Biochemist: The starting design is a 63-residue minibinder against a TipAS antibiotic-recognition domain-containing protein from Actinomycetes.

The target is: MSISTIDTEDADRCRRALAEEQAASLAATANWAHVDKDRVHRDWHDLYGEIAAAITAGAQPRDEAVQELIARHHAVVSRFYTPSMDAYLGMALLYAEDEDMRTWHTSYHPRMVEFLGAAIRHYTDTRR

The binder is: DEEELSAAEWESVEEFLASFPYYFFLLYAAVLASGSPEARRLLRQFRALFRRAIREMKRRRAQ

In silico complex, binder last:
């Protein structure tokens, strides 16, 4: 199911959860001082490459192999703080709504934002 | 120094672009937490650097 079909109230709740949880984590962790940015950088690059290859190969967002890639994406995010499912879906909304985030993701594959949004929506729907 | 930071990052465009989500998260969250004009200015500057890096990457690939 496309992320664009999330109703307005649910989308607003997810955006608020993202904003609130990120602010709290910055305060609690001295602005994410614990995060190894070089390792995050390498791991995200490798992961987005694998997701792009899956898209090109015709994989679907709900495929078990794709959901395992999303679990890895969630694990990388969780190095900063472990987002609630609402906050995590809020990140997928941010990727679609922020032009620079969209451009970054599209640099890996033209359909990355739409694919990732659907895959994360499925991930969060199955773990609420 | 901040202007020279952008020049150094241009020499490693691919590494800069791969690190974009980390720096964007940090600056975006700082804007939400503080709302300060300084944080907003830094985020705008970071976005400008990012957009220049994307243009350079596209130029190199078209070569």
């Amino acid at each position: 199911m496309s992320i664009s079909t999330i109703d307005t109230e649910d989308a607003d709740r997810c955006r608020r959860a993202l904003a609130e949880e990120q602010a709290a984590s910055l305060a609690a962790t001295a602005n994410w001082a614990h995060v190894d940015k070089d390792r995050v950088h390498r791991d995200w690059h490798d992961l987005y490459g694998e997701i792009a290859a899956a898209i090109t190969a015709g994989a679907q967002p709900r495929d078990e192999a794709v959901q395992e890639l999303i679990a890895r994406h969630h694990a990388v995010v969780s190095r900063f703080y472990t987002p609630s499912m609402d906050a995590y879906l809020g990140m997928a909304l941010l990727y679609a709504e922020d032009e620079d985030m969209r451009t970054w993701h599209t640099s890996y594959h033209p359909r990355m934002v739409e694919f990732l949004g659907a895959a994360i929506r499925h991930y969060t729907d199955t773990r609420r | 120094d901040e202007e020279e930071l952008s020049a150094a990052e241009w020499e490693s465009v691919e590494e800069f672009l791969a690190s974009f989500p980390y720096y964007f998260f940090l600056l975006y969250a700082a804007v939400l937490a503080s709302g300060s004009p300084e944080a907003r200015r830094l985020l705008r500057q970071f976005r400008a650097l990012f957009r220049r890096a994307i243009r350079e990457m596209k130029r190199r690939r078209a070569q």

How does it sit?

Structural biologist: All the structures and outcomes here come from computation, and none from experiment. The binder's first helix supplies most of the interface. Its Phe20, Pro21, Phe24 and Phe25 cover a patch that includes the target's Trp44, Met91, Met101 and Trp104, while its Tyr22 lies against target Val35, Lys37 and Phe80. From the second helix, Phe50 also reaches Trp104, Arg47 forms salt bridges with target Asp98 and Asp100, and Arg51 pairs with Asp100. Each mutant is compared with the reference, meaning the best design so far.

Biochemist: What happens with Y28R and M57R in the binder?

Structural biologist: Tyr28, in the first helix, rests on target Leu94, and Met57, in the second, just grazes target Ser107. Predicted binding is much stronger, so this mutant becomes the reference and both mutations carry forward. The arginines keep those same contacts, while binder Pro21 loses target Trp44 and binder Leu32 loses target Ala19. The contacts don't explain the gain, and I can't credit either mutation alone.

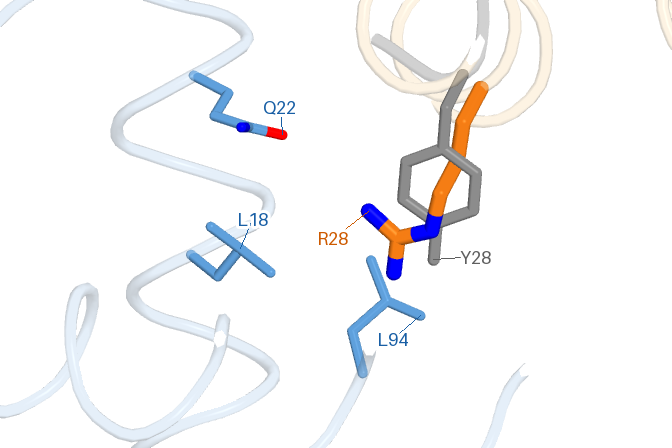
Y28R is shown with the old side chain in gray, the new one in orange, and target Leu18, Gln22 and Leu94 in blue. Dashes in these pictures mark polar contacts in a single prediction; only those that persist from model to model count as bonds in the text.

Biochemist: And S19Y with R47W?

Structural biologist: Binder Ser19 sits against target His41, and Arg47 bridges target Asp98 and Asp100. The pair is expected to hurt badly. No reliable bound arrangement emerges, so I can't describe new contacts. Tryptophan cannot form salt bridges, which is one plausible cause, though the bulky tyrosine may contribute.

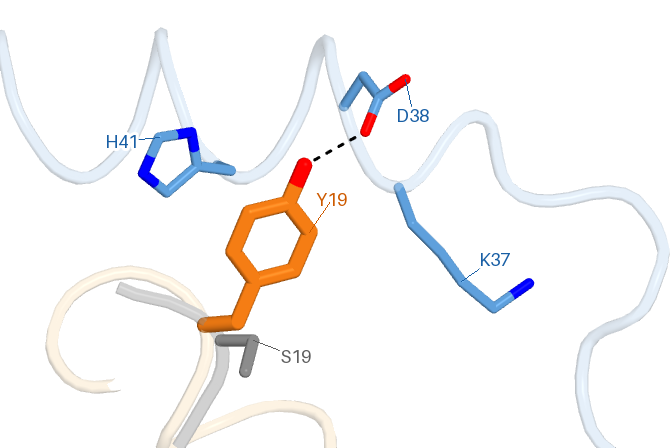
S19Y is shown beside target Lys37, Asp38 and His41.

Biochemist: What about E9T with S19A?

Structural biologist: Glu9, early in the first helix, has no lasting contact with the target, while Ser19 touches target His41. Predicted binding is essentially unchanged, and the reference stays. Thr9 finds no steady partner either, and Ala19 still meets His41, suggesting that the serine hydroxyl is dispensable.

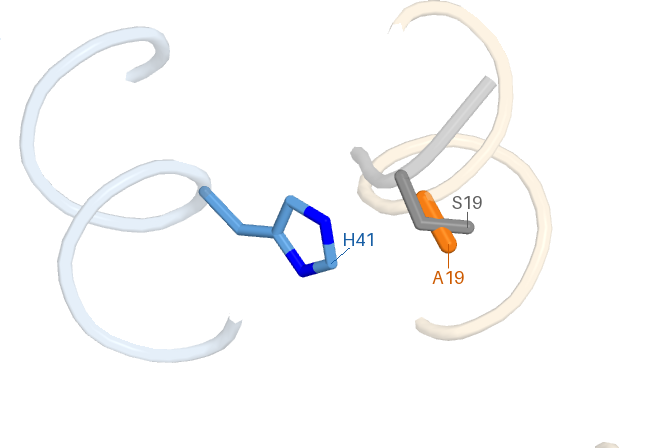
S19A appears with target His41.

Biochemist: How do Y23F and R51K fare?

Structural biologist: Tyr23 leans on target Lys37, and Arg51 pairs with target Asp100. This mutant is far inferior by the score. Yet Phe23 keeps the packing and Lys51 keeps the salt bridge, so the contacts offer no explanation. The tyrosine hydroxyl may matter, or arginine's broader hydrogen-bonding group, or both.

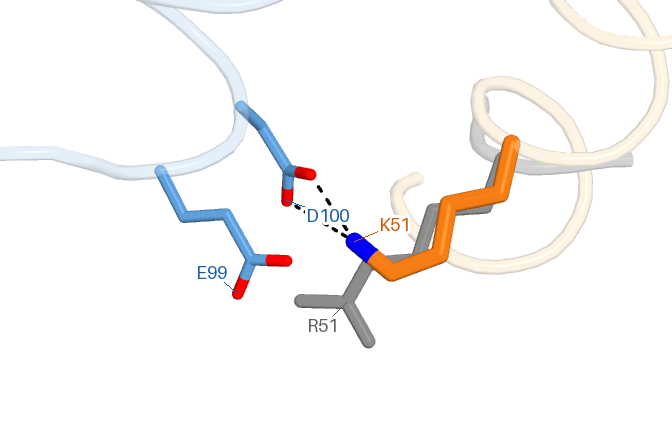
R51K is drawn with target Glu99 and Asp100.

Biochemist: What does P21Y do alongside R28Y?

Structural biologist: In the reference, Pro21 lies against target Trp104 and Arg28 against target Leu94. Predicted binding is much weaker. Tyr21 contacts target Trp44 and Met101 instead, and Tyr28 retains Leu94. Binder Ala18 and Leu32 pick up target His41 and Ala19, respectively, but binder Phe25 loses target Tyr95. A large ring replacing compact proline may shift the helix, although undoing Y28R could also be costly.

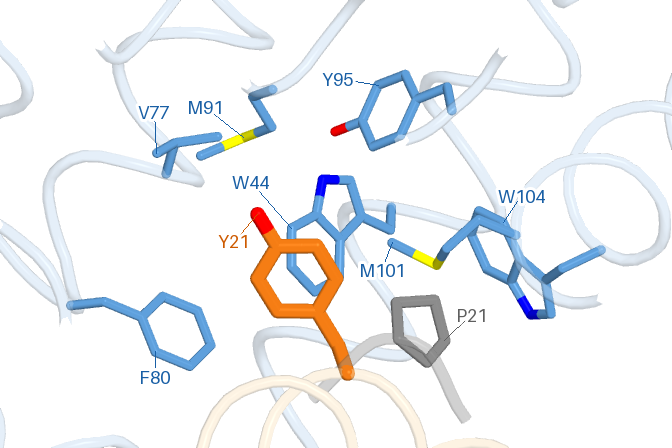
P21Y is shown among target residues including Trp44, Tyr95, Met101 and Trp104.

Biochemist: And F20R with Y22W?

Structural biologist: Phe20 nestles against target Asp100, Met101 and Trp104, and Tyr22 now meets target Lys37, His41 and Phe80. By the score, the mutant is far inferior, and its placement on the target is uncertain. Arginine may put a charge on a largely nonpolar patch, and tryptophan may be too big for the tyrosine's site.

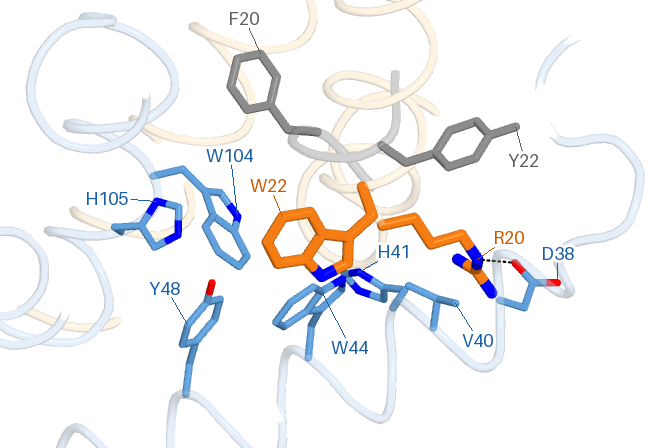
Y22W and F20R appear with target residues including His41, Trp44 and Trp104.

Biochemist: What about Y22F with F50L?

Structural biologist: Tyr22 has those same neighbors, and Phe50 covers target Asp100, Thr103 and Trp104. These mutations are expected to hurt greatly. Phe22 keeps target Lys37 and Phe80 but trades His41 for Val35, and Leu50 no longer reaches Thr103. Binder Phe24 gains target Asp100, while binder Phe20 loses target Met101. Either the missing hydroxyl or the smaller side chain at 50 could loosen the fit.

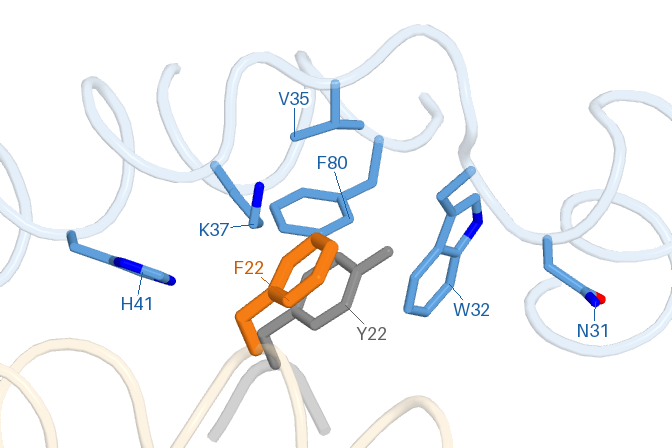
Y22F is drawn with target residues including Val35, Lys37, His41 and Phe80.

Biochemist: How does R28N do on its own?

Structural biologist: Arg28 lies along target Leu94. With asparagine there, predicted binding is weaker. Asn28 makes no persistent contact, and binder Phe25 loses target Gln22. Asparagine is probably too short to replace the nonpolar stem that arginine can lay against a leucine.

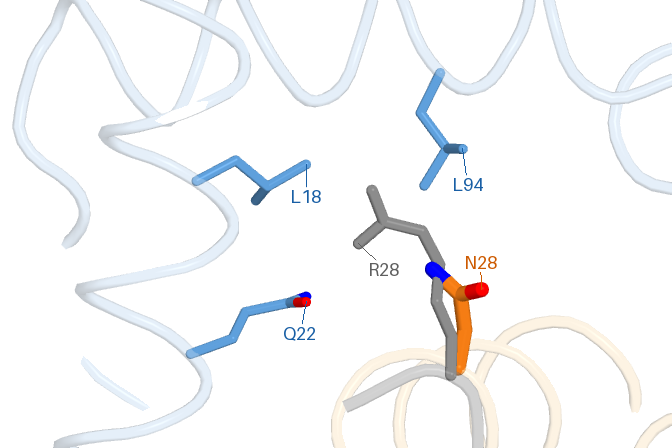
R28N is shown near target Leu18, Gln22 and Leu94.

Biochemist: And S19L?

Structural biologist: Ser19 contacts target His41. The mutant is about level by the score, so it isn't kept. Leu19 meets target Lys37 instead, binder Ala18 takes up His41, and binder Pro21 gains target Met101. The site seems to accommodate leucine without profiting from it.

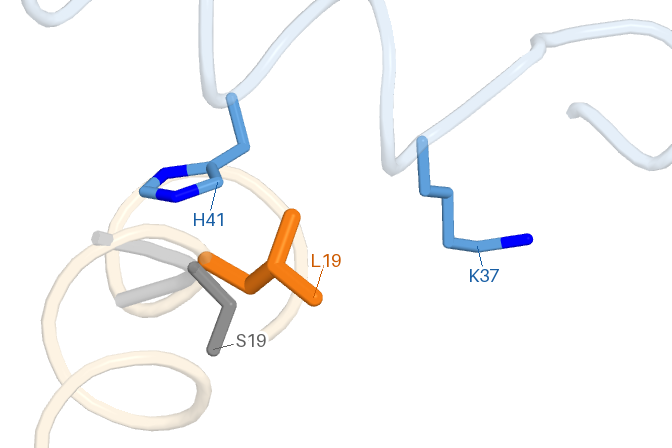
S19L appears beside target Lys37 and His41.

Biochemist: What comes of F24A with R28F?

Structural biologist: Phe24 rests on target Asp98 and Met101, with Arg28 one helical turn away on target Leu94. Predicted binding is far weaker, and the complex can't be modelled with confidence. Alanine probably leaves a gap over Met101, but the loss of Arg28 may share the blame.

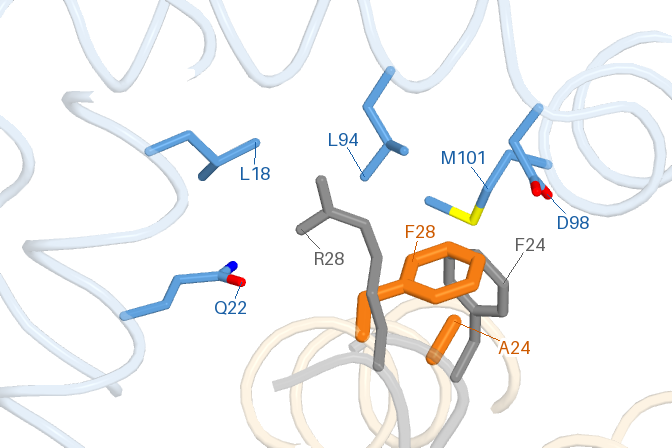
R28F and F24A are shown with target Leu18, Gln22, Leu94, Asp98 and Met101.

Biochemist: What does L17F do?

Structural biologist: Leu17 makes a backbone hydrogen bond to target Trp104. The mutation is expected to hurt. Phe17 preserves that bond and adds packing against target Trp104 and Ser107, so the contacts don't account for the loss. Touching more of the target need not mean fitting it better.

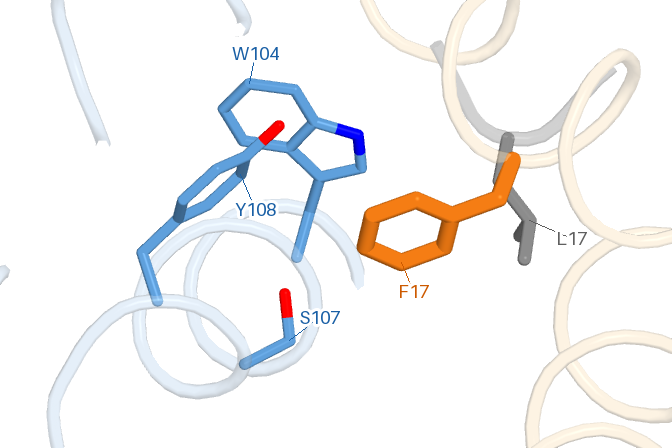
L17F is drawn beside target Trp104, Ser107 and Tyr108.

Biochemist: How about R47I?

Structural biologist: Arg47 pairs with both Asp98 and Asp100 on the target. The isoleucine mutant is inferior by the score. Ile47 only brushes Asp100, and both salt bridges are gone. Since this mutation comes alone, it supports the idea that the acidic patch favors a long, positively charged partner.

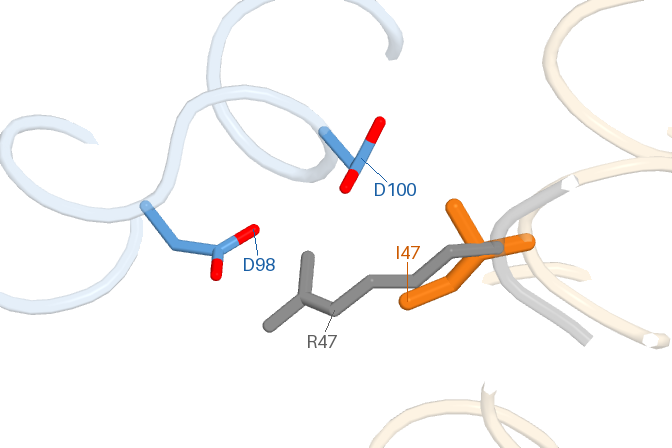
R47I is shown with target Asp98 and Asp100.

Biochemist: And S19A with S36T?

Structural biologist: Ser19 touches target His41, while Ser36, in the loop between the binder's helices, has no regular target partner. The pair is expected to make little difference, and the reference stands. Ala19 keeps His41 and Thr36 remains unengaged, which again suggests tolerance at 19.

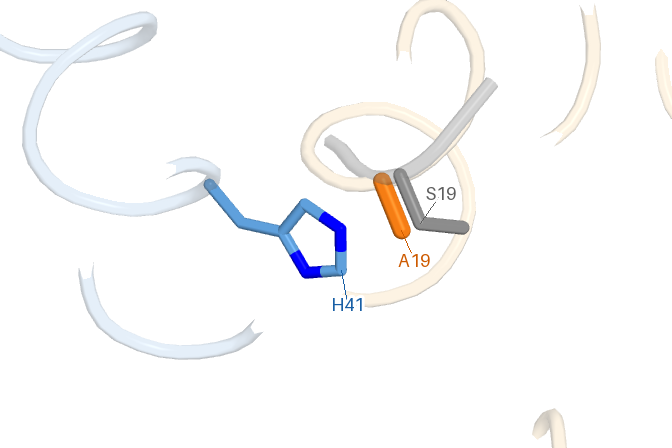
S19A is drawn next to target His41.

Biochemist: What happens with Y22R?

Structural biologist: Tyr22 sits among target Lys37, His41 and Phe80. This mutation alone makes predicted binding much weaker. There is no trustworthy pose to inspect, but arginine would remove an aromatic partner for Phe80 and bring positive charge near Lys37, and either could be unfavorable.

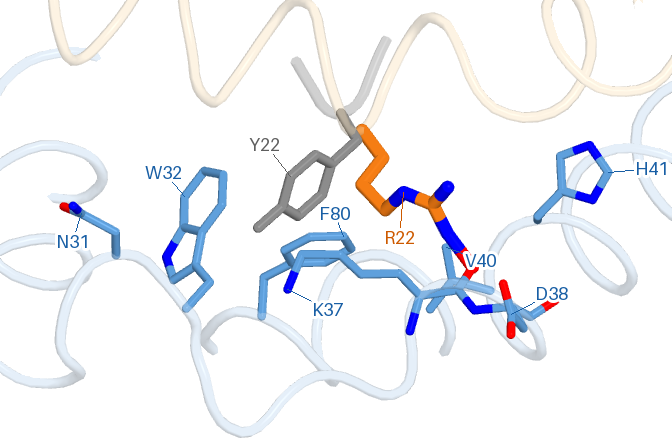
Y22R appears among target residues including Lys37, His41 and Phe80.

Biochemist: And Y22D with F50L?

Structural biologist: Tyr22 occupies that same site, and Phe50 lies over target Asp100, Thr103 and Trp104. The score puts this mutant far below the reference, and its binding mode is unresolved. Aspartate might complement Lys37 in charge, but it probably can't replace a ring's packing. With F50L also present, I can't apportion the loss.

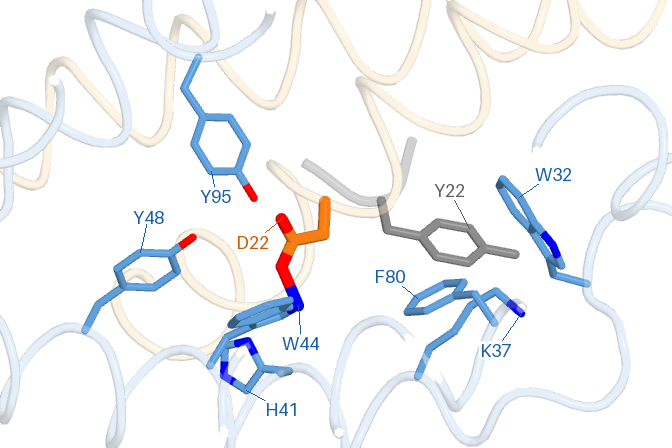
Y22D is shown with target residues including Trp32, Lys37, His41 and Phe80.

Biochemist: What about L26G?

Structural biologist: The binder's Leu26 contacts target Asn31 and the target's own Leu26. Glycine is expected to hurt. It only skims target Leu26 and Trp32. Lost nonpolar packing is a likely cause, and glycine's flexibility may also destabilize the helix.

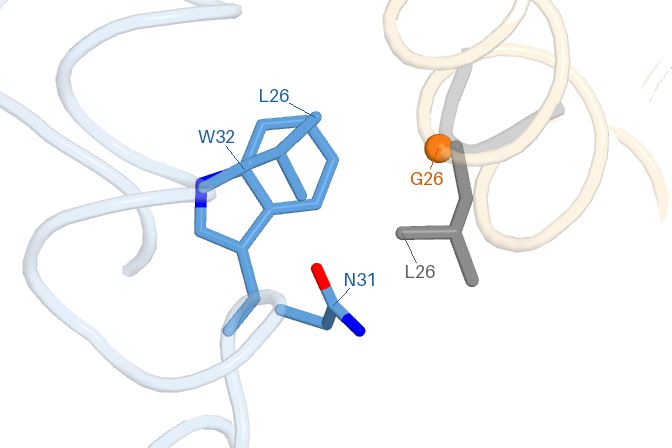
L26G is drawn with target Leu26, Asn31 and Trp32.

Biochemist: How does F25L fare?

Structural biologist: Phe25 reaches target Gln22, Trp32, Met91, Leu94, Tyr95 and Met101. Predicted binding is stronger with leucine, so this mutant becomes the reference. Leu25 keeps just Trp32, Met91 and Met101, and binder Leu32 regains target Ala19. A smaller, branched side chain may suit this hydrophobic pocket better and let the helix settle.

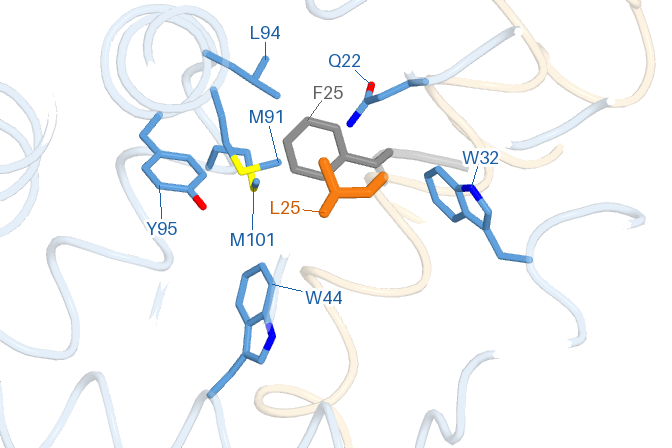
F25L appears among target residues including Trp32, Met91, Tyr95 and Met101.

Biochemist: Which design is best overall?

Structural biologist: The one carrying F25L, Y28R and M57R, which is far superior to the start by the score. Its interface is confidently predicted. In that model, Arg28 hydrogen-bonds to target Gln22 while resting on Leu94, and Arg57 hydrogen-bonds to target Ser107. Neither bond is evident when the arginines first appear, so they are only a tentative explanation for that gain.

Its sequence is: DEEELSAAEWESVEEFLASFPYYFLLLRAAVLASGSPEARRLLRQFRALFRRAIRERKRRRAQ

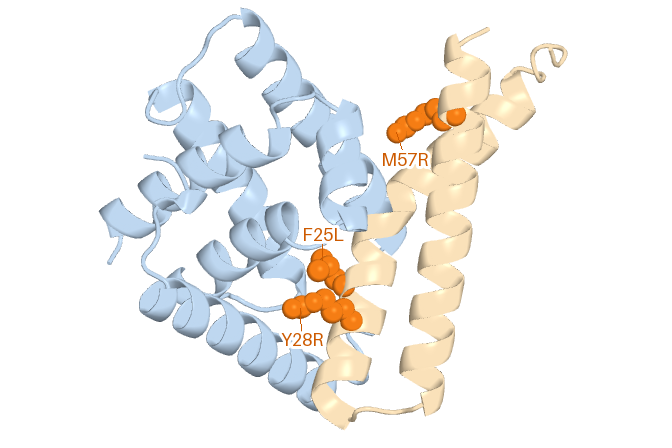
The whole final complex is shown with the target in pale blue, the binder in pale orange, and the side chains that differ from the start as orange spheres.

Biochemist: So what does this target want from a binder?

Structural biologist: The predictions favor a hydrophobic face on the first helix, with Phe20, compact Pro21 and Phe24 over the patch around target Met101 and Trp104, supported by Phe50 from the second helix. Those positions change only in paired mutations, so their individual importance is inferred. Single mutations favor tyrosine over arginine at 22 beside target Phe80, leucine over phenylalanine at 17 and 25, and leucine over glycine at 26.

Around that face, the predictions favor arginine at 47 for target Asp98 and Asp100, and at 28 for reaching target Leu94. Binder Tyr23, Arg51 and Arg57 are worth keeping too, on less direct evidence. Position 19 accepts serine, alanine or leucine. The changes to avoid are putting charge into the aromatic sites, removing the salt bridges, trimming packing residues down to alanine or glycine, and adding larger rings merely to touch more of the target.